# Reading a mixed-charge surface: variants of a nanobody against Immunity protein 50

The target was Immunity protein 50 from Cytophagales; the sequence shown may be one domain of it. Its site posed a mixed chemical problem. Greasy side chains lay close to acidic and basic ones, and stretches of backbone were open to hydrogen bonding. A binder had to cover the greasy part, answer each charge with its opposite, and pair with the backbone, all with one small surface.

The binder was a nanobody, a single antibody domain that makes contact mainly through three loops, CDR1, CDR2 and CDR3. Structures and outcomes alike were computed, not measured: every verdict on binding below is a prediction drawn from a modelled interface.

Target sequence: MEIELEELLSNYVVGDGQISTLKINLDYHDDSKSTTTVELFIRKRAKKDKLEKCKIELQFEKVIEVGISEDFGSSYYSDITLVKQENGSYYFSLDPYGNTGQPHADDNLVITAKSLYIHIEGKKAASDIKS

Starting nanobody sequence: QVQLQESGGGLVQAGGSLRLSCAVSGISISTGPVYWYRQAPGKQRELVAIISKDDETLYADSAKGRFTISRDNTKNTVYLQMDNLKPEDTAVYYCNARNVFGSYWGQGTQVTVSS

Here is the predicted structure of the unmutated complex.
């Protein structure tokens, strides 16, 4: 199910999660085709005052920049920065510096892109599996 | 400029109560969720409570039945009423607001519960 960034930030707890996958596809011939996909386990607000684990996919398209210095220590993260910037681009960090909540020069695991699509993985019956 | 300022922490005996305040400027708390987190020394930060823009509340299991989150949109302030406090509630408490333009944290207020 595709959702908007405001819906993600209003009804999901995006911090204190776990990185599932990070995929980077840079097209040096046509940068408008460059993508980065981030899958996270986060928490969804459920009925009856519960948080439920869910998996989301952040699909960044028309990628402008990727900045990663990673030692592969832990898949767990405490906070993220995920913002729509004044120029309309999206800024994302899985390892933000301090508690700034804004883009910062010392942020790590940084993706900047012109477009962001957010997909929530739903539970499906086996008959929904397709080729 | 967005600022969040927590207050109301202090030293209290077990079984006592405290009311924390998070005064917000630069953004309206009526447009999105506000969170309370806490962090004890040497421990990971943990979620305590959420209030949605529609006043729907959610609590961590450790807070249910003892803590109440609320807000006053006219003062742009969020509260955490903490009753029946226990030594394990000792931590720095932070409020957090998040929207499409940023994630905003206060500097925290210390709560210390003695037995």
């Amino acid at each position: 199910m595709e959702i908007e960034l405001e819906e993600l930030l209003s009804n999901y707890v995006v911090g204190d999660g776990q990185i599932s996958t990070l995929k980077i596809n840079l097209d040096y011939h046509d940068d408008s085709k460059s993508t980065t996909t981030v899958e996270l386990f986060i928490r969804k607000r459920a009925k009856k005052d519960k948080l439920e684990k869910c998996k989301i996919e952040l699909q960044f398209e028309k990628v402008i920049e990727v900045g990663i210095s990673e030692d592969f220590g832990s898949s767990y993260y405490s906070d993220i920065t995920l913002v729509k910037q004044e120029n309309g681009s999206y800024y994302f960090s899985l390892d933000p510096y301090g508690n700034t909540g804004q883009p910062h020069a010392d942020d790590n695991l940084v993706i900047t892109a012109k477009s962001l699509y957010i997909h929530i993985e739903g539970k499906k019956a086996a008959s929904d599996i397709k080729s | 400029q967005v600022q969040l300022q927590e207050s109301g922490g202090g030293l209290v005996q077990a079984g006592g109560s405290l009311r924390l305040s998070c005064a917000v400027s630069g953004i309206s708390i009526s447009t999105g969720p506000v969170y309370w987190y806490r962090q004890a020394p040497g421990k990971q930060r943990e979620l305590v409570a959420i209030i949605s823009k529609d006043d729907e509340t959610l609590y961590a299991d450790s807070a249910k039945g003892r803590f109440t989150i609320s807000r006053d949109n006219t003062k742009n302030t969020v509260y955490l009423q903490m009753d029946n406090l226990k030594p394990e509630d000792t931590a720095v408490y932070y409020c957090n607001a998040r929207n499409v333009f940023g994630s905003y944290w206060g500097q925290g207020t210390q709560v210390t519960v003695s037995s």

Residues are numbered sequentially along each chain, not by an antibody scheme. In the starting model, the binder's Pro33 (CDR1) and Val100 (CDR3) covered target leucines, including Leu9. The binder's Glu56 (CDR2) formed a salt bridge with the target's Arg45, and its Arg98 (CDR3) formed one with the target's Asp79. The tip of CDR3 followed the target's backbone near Gly101. This design was the first template; each variant was compared with the template of the moment and replaced it only if predicted to be better.

## Leucine in place of Ile50, glutamate in place of Ser103

The binder bearing these two changes was predicted to engage the target far less tightly than the template, which stayed as it was. Ile50, in CDR2, had only grazed the target's Val13 and Arg45. Ser103, in CDR3, had paired backbone to backbone with the target's Gly101. The model gave no reliable placement for the variant. A bulkier, charged side chain at 103 may have disturbed that close pairing, though the two changes were not separated.

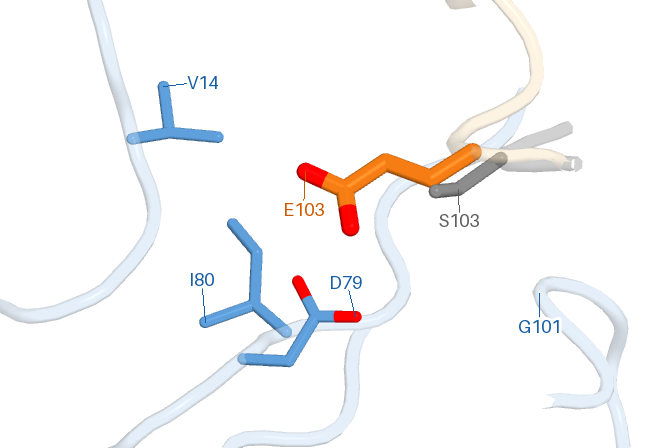
Glutamate in place of Ser103, laid onto the template's pose, with the old side chain gray, the new one orange and the target's Val14, Asp79, Ile80 and Gly101 blue. Here and below, any dashes link polar atoms that lie close in one sampled model; the discussion ignores those that don't recur across predictions.

## Aspartate in place of Ser52, leucine in place of Gly102, alanine in place of Ser103, aspartate in place of Tyr104

After these four changes, the binder was predicted to show a large loss in affinity, and the template was kept. Ser52 had lightly touched the target's Arg45, Gly102 had sat against Val83, Gly101 and Gln102, and Tyr104 had hydrogen-bonded to Gln102. No dependable pose emerged. Three neighbouring CDR3 residues changed at once, so the cause cannot be assigned; added bulk at Gly102 is one plausible contributor.

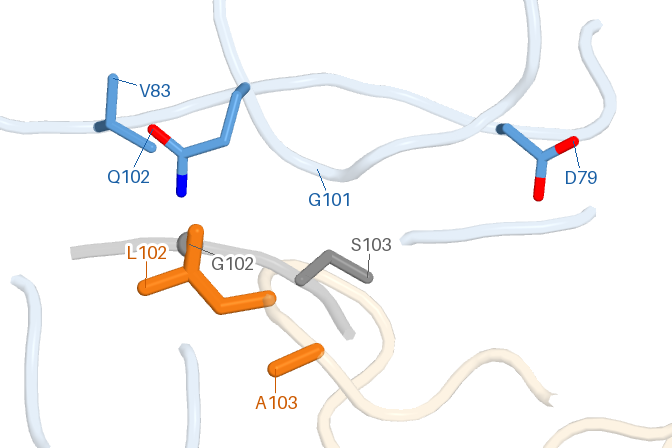
Leucine in place of Gly102 and alanine in place of Ser103, near the target's Asp79, Val83, Gly101 and Gln102.

## Alanine in place of Val100, histidine in place of Ser103

For this variant, the predicted binding affinity declined sharply, and the template did not change. Val100 had covered the target's Leu5, Glu6 and Leu9 while its backbone paired with Lys84. Alanine offers less greasy surface, which may have weakened that cover. Histidine at 103 is also much larger than serine, and without a trustworthy pose the two effects cannot be told apart.

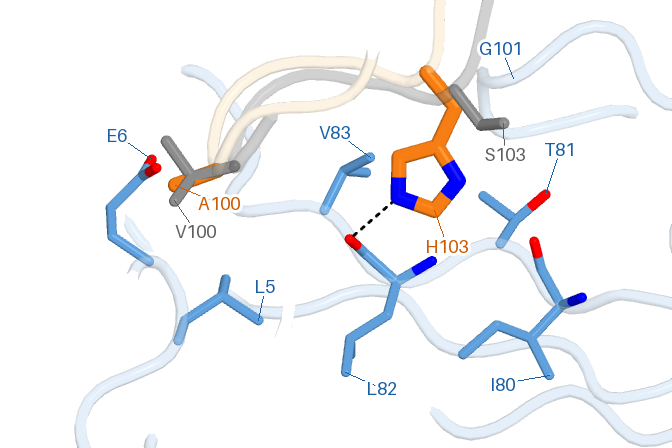
Alanine in place of Val100 and histidine in place of Ser103, with the target's Leu5, Glu6, Ile80, Thr81, Leu82, Val83 and Gly101.

## Serine in place of Thr57, tyrosine in place of Gly102

Predicted affinity after these changes stood far below that of the template, which was retained. Thr57, in CDR2, had made only slight contact with the target's Asp49, and serine is a modest substitution. Gly102 had lain close to the target's Val83, Gly101 and Gln102. A large aromatic ring there is the likelier source of trouble, but this is an inference, since the interface could not be placed with confidence.

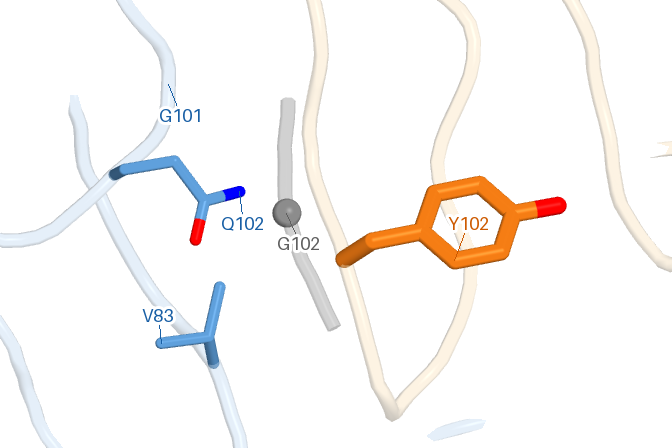
Tyrosine in place of Gly102, beside the target's Val83, Gly101 and Gln102.

## Arginine in place of Glu56, threonine in place of Tyr59, isoleucine in place of Val100, arginine in place of Ser103

The binder bearing these four changes was predicted to engage the target far less tightly than the template, which carried on unchanged. Glu56 had formed a salt bridge with the target's Arg45; arginine would set like charge against like, a probable penalty. Tyr59 had only skimmed Asp49, while Val100 and Ser103 had kept their CDR3 contacts. No firm pose was available to apportion the loss.

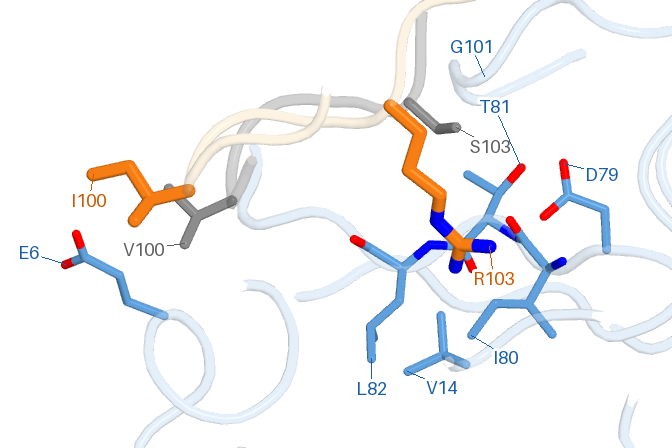
Isoleucine in place of Val100 and arginine in place of Ser103, laid onto the template's pose, with the target's Glu6, Val14, Asp79, Ile80, Thr81, Leu82 and Gly101.

## Tyrosine in place of Leu58, glycine in place of Ser103

After these changes, the binder was predicted to show a gain in affinity, and it became the new template. In CDR2, Tyr58 still lay against the target's Asp49, Lys50 and Leu51, though no longer against Arg45. Gly103 kept the backbone pairing with Gly101. Elsewhere the model lost the salt bridge from the binder's Arg45 to Asp16, the packing of Arg98 on Leu9 and the hydrogen bond from Tyr104 to Gln102. The listed contacts therefore do not account for the gain.

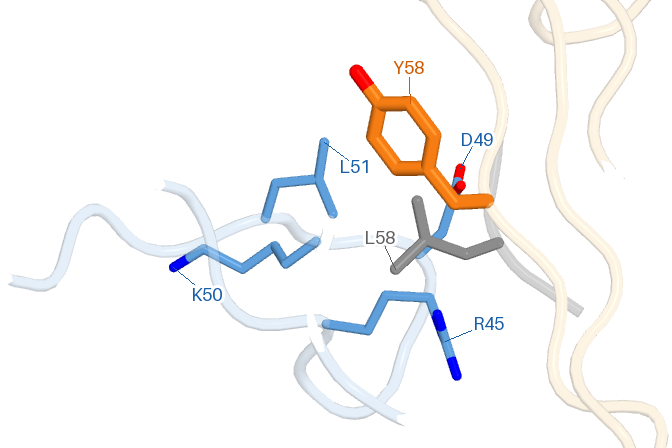
Tyrosine in place of Leu58, with the target's Arg45, Asp49, Lys50 and Leu51.

## Alanine in place of Pro33, leucine in place of Phe101

For this variant, the predicted binding affinity fell a long way, and the template stood. Pro33 had packed on the target's Leu9 and Ser10, and the backbone of Phe101 had hydrogen-bonded to Gln102. Alanine presents less surface to Leu9, which may have cost some contact. Leucine removes an aromatic ring, but the model supplied no credible pose to show which change mattered.

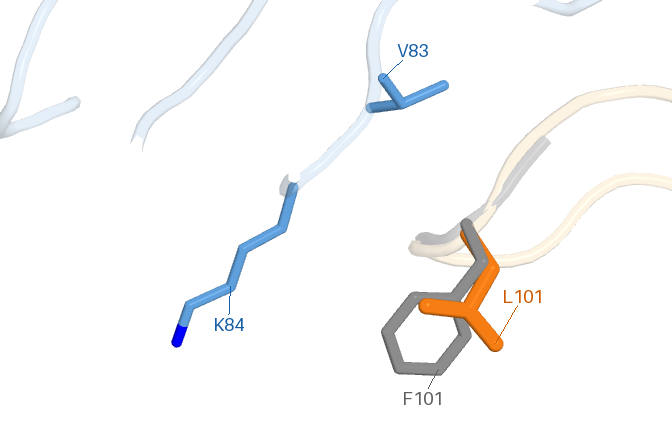
Leucine in place of Phe101, near the target's Val83 and Lys84.

## Serine in place of Thr31, histidine in place of Tyr58, asparagine in place of Gly102, glycine in place of Tyr104

Predicted affinity after these changes stood far below that of the template, which was not replaced. Thr31 had made no steady contact and Tyr104 only a light one with Gln102. Tyr58 had packed on Asp49, Lys50 and Leu51, and Gly102 had nestled near Val83, Gly101 and Gln102. Histidine has a smaller, more polar ring than tyrosine and may have covered Leu51 less well; the pose was too uncertain to test this.

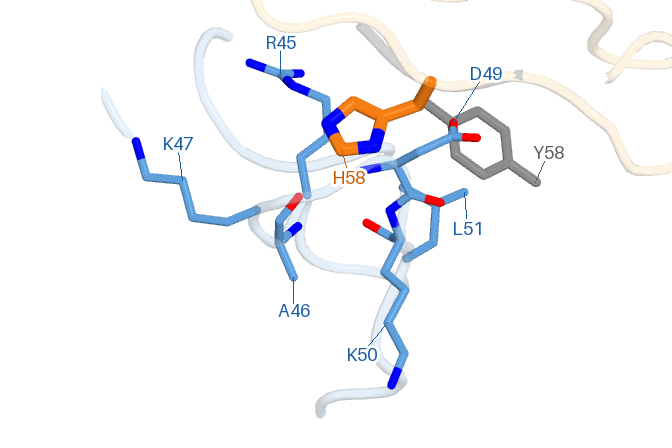
Histidine in place of Tyr58, laid onto the template's pose, with the target's Arg45, Ala46, Lys47, Asp49, Lys50 and Leu51.

## Valine in place of Tyr35, valine in place of Thr57

The binder bearing both valines was predicted to engage the target less tightly than the template, which remained in place. Here the model did give a usable picture. Tyr35, in CDR1, had lightly touched the target's Leu9, Tyr12 and Val13; Val35 made no steady contact, and Pro33 lost its packing on Leu9. Val57 gained a backbone pairing with Asp49. The smaller side chain at 35 probably left a gap that this new pairing did not repay.

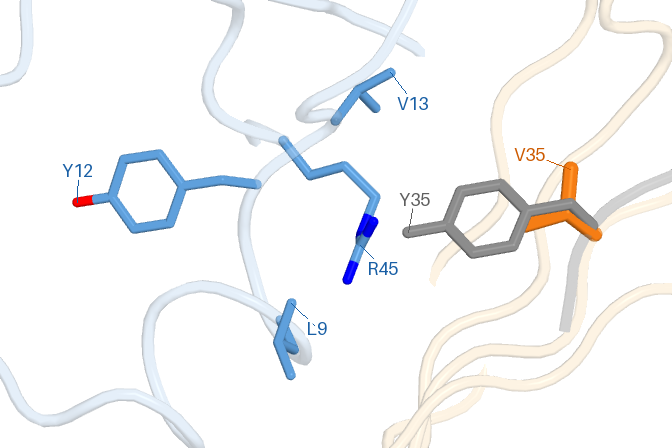
Valine in place of Tyr35, with the target's Leu9, Tyr12, Val13 and Arg45.

## Asparagine in place of Pro33, alanine in place of Gly102

After these changes, the binder was predicted to show a large loss in affinity, and the template held. Pro33 had rested on the target's Leu9 and Ser10, and Gly102 had again been close to Val83, Gly101 and Gln102. Asparagine is polar and suits a leucine poorly, a reasonable partial explanation. With no secure pose, alanine at 102 cannot be cleared of blame.

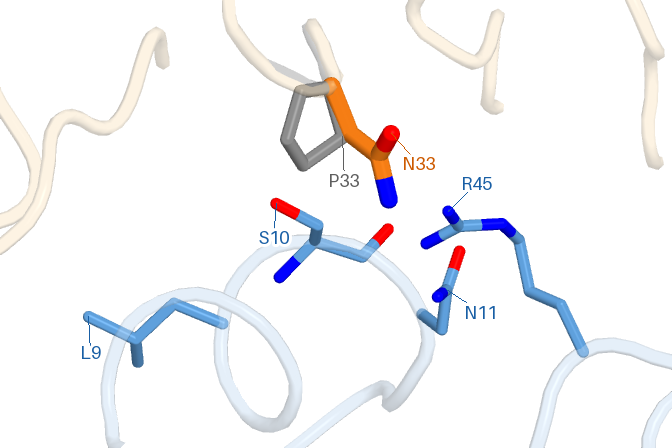
Asparagine in place of Pro33, laid onto the template's pose, with the target's Leu9, Ser10, Asn11 and Arg45.

## Leucine in place of Pro33, leucine in place of Arg98

For this variant, the predicted binding affinity improved, and it became the new template. Leu33 packed on the target's Tyr12 and Val13 instead of Leu9 and Ser10, while Leu98 took up Leu9. The price was Arg98's salt bridge with Asp79 and its hydrogen bond to the backbone of Ile80. Other binder residues gained contacts: Tyr37 with the backbone of Ser78, Gln44 with Tyr76, and Leu47 with Asp16. Greasy cover may have outweighed the lost charge pair, though the two leucines were tested only together.

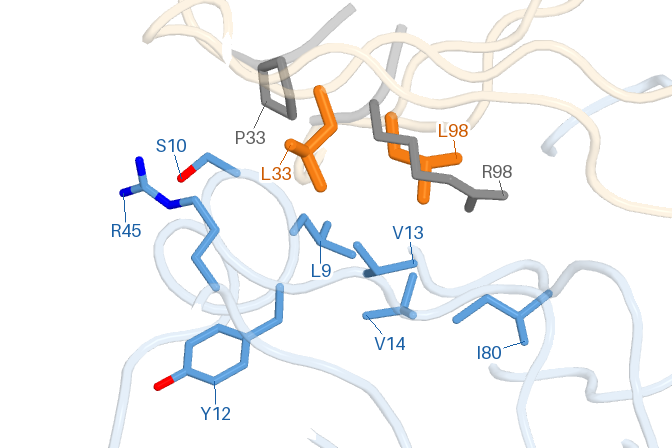
Leucines in place of Pro33 and Arg98, with the target's Leu9, Ser10, Tyr12, Val13, Val14, Arg45 and Ile80.

## Serine in place of Thr31, phenylalanine in place of Ile50, aspartate in place of Ser52, aspartate in place of Tyr58

Predicted affinity after these changes stood far below that of the template, which was kept. Ile50 had packed on the target's Val13, and Tyr58 on Arg45, Asp49, Lys50 and Leu51; Thr31 and Ser52 had made only light contacts. Aspartate at 58 gives up the aromatic ring and brings negative charge towards Asp49, a likely burden. The model found no convincing pose, so the share of each change is unknown.

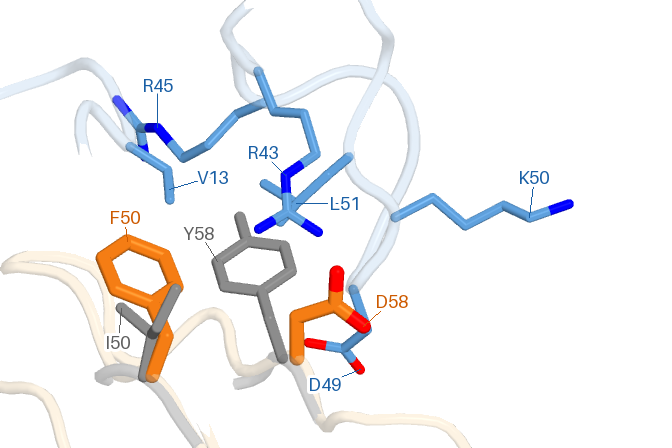
Phenylalanine in place of Ile50 and aspartate in place of Tyr58, laid onto the template's pose, with the target's Val13, Arg43, Arg45, Asp49, Lys50 and Leu51.

## Valine in place of Thr57, arginine in place of Tyr58

The binder bearing these changes was predicted to engage the target far less tightly than the template, which went forward unaltered. The backbone of Thr57 had hydrogen-bonded to the target's Asp49, and Tyr58 had packed across Arg45, Asp49, Lys50 and Leu51. Arginine brings positive charge near Arg45 and Lys50, which probably repelled it. The interface again could not be modelled with assurance.

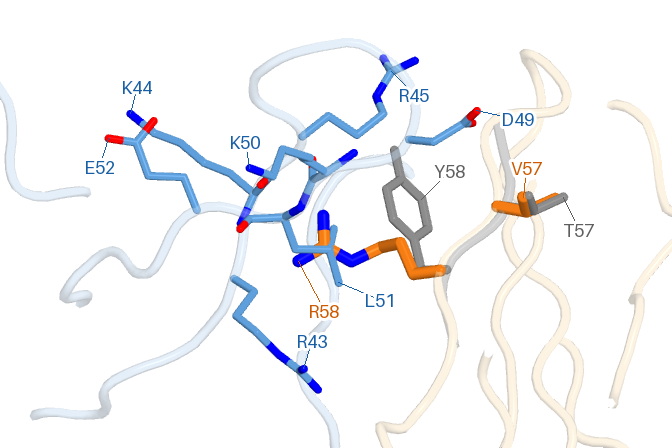
Valine in place of Thr57 and arginine in place of Tyr58, laid onto the template's pose, with the target's Arg43, Lys44, Arg45, Asp49, Lys50, Leu51 and Glu52.

## Isoleucine in place of Thr31, valine in place of Ile50, aspartate in place of Glu56, isoleucine in place of Thr57

After these four changes, the binder was predicted to show a gain in affinity, and it became the new template. Asp56 packed on the target's Arg45 and formed a salt bridge with it, where Glu56 had made only light contact; that pairing of opposite charges is the clearest likely benefit. Val50 still packed on Val13, and Ile31 still brushed Ser10. Ile57 lost the backbone hydrogen bond to Asp49, while Tyr58 gained a hydrogen bond to Asp16. The changes were not tested singly.

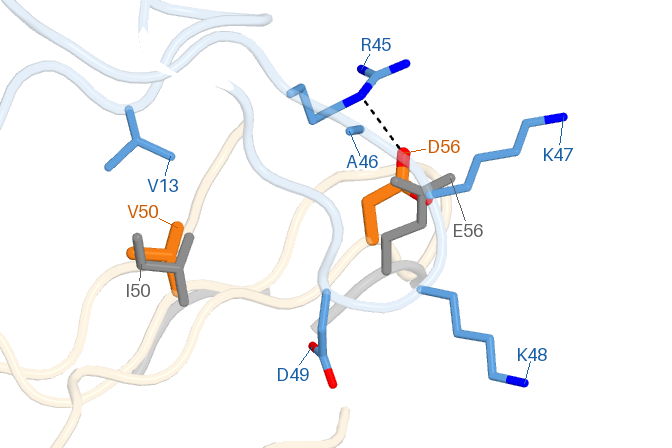
Valine in place of Ile50 and aspartate in place of Glu56, with the target's Val13, Arg45, Ala46, Lys47, Lys48 and Asp49.

## Tyrosine in place of Gly32, phenylalanine in place of Tyr59

For this variant, the predicted binding affinity declined sharply, and the template stayed. Gly32 had lightly touched the target's Ser10; Tyr32 made no steady contact. Residue 59 had none before or after. Tyr58, itself unchanged, lost its hydrogen bonds to the target's Asp16 and Arg43. The bulk added at 32 may have shifted the loops, but the contacts alone do not prove it.

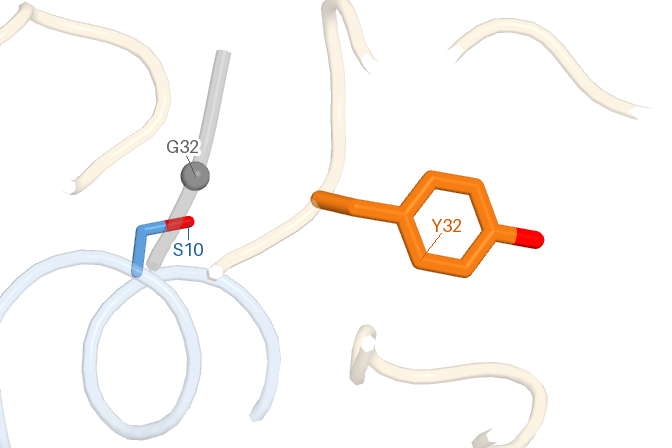
Tyrosine in place of Gly32, beside the target's Ser10.

## The final design

The best design overall was the template carrying the isoleucines at 31 and 57, Val50 and Asp56, on top of Leu33, Tyr58, Leu98 and Gly103. It was predicted to bind far better than the starting nanobody.

Final nanobody sequence: QVQLQESGGGLVQAGGSLRLSCAVSGISISIGLVYWYRQAPGKQRELVAVISKDDDIYYADSAKGRFTISRDNTKNTVYLQMDNLKPEDTAVYYCNALNVFGGYWGQGTQVTVSS

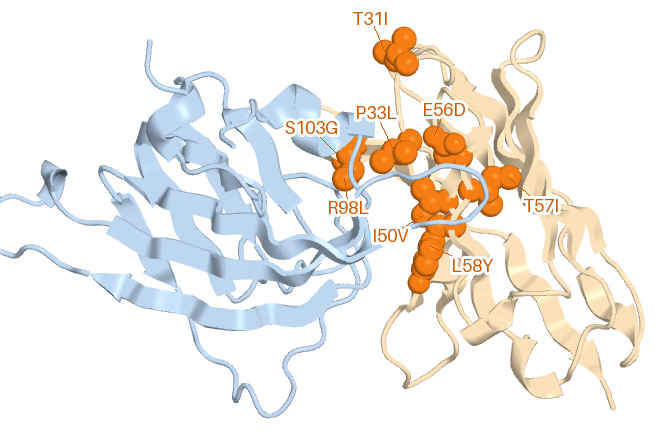
The whole final complex, with the target pale blue, the binder pale orange and the side chains that differ from the start shown as orange spheres.

## What this target wants from a binder

The predictions favor greasy side chains over the target's hydrophobic patch: leucine at 33 and 98, near Leu9, Ser10 and Tyr12, and valine at 100, over Leu5. Alanine and asparagine at 33 appeared only in losing combinations, as did alanine and isoleucine at 100. Tyrosine is favored at 35, where valine came with a loss, and at 58, where it reaches Asp16, Arg43 and Leu51; histidine, aspartate and arginine at 58 all came with large losses.

The target's Arg45 calls for negative charge, best supplied in these models by aspartate at 56. The same charge at 52 fared badly both times, always in company, so position matters as well as sign. The target's Asp79 can be met from the framework, by the binder's own Arg45, once residue 98 is leucine.

At the tip of CDR3, the predictions favor glycine at 102 and 103, beside the target's Gly101 and Gln102. Every larger residue tried at 102 accompanied a large loss, as did alanine, glutamate, histidine and arginine at 103. Since none of these was tested alone, the advice to avoid bulk there is a strong suspicion and not a proven rule.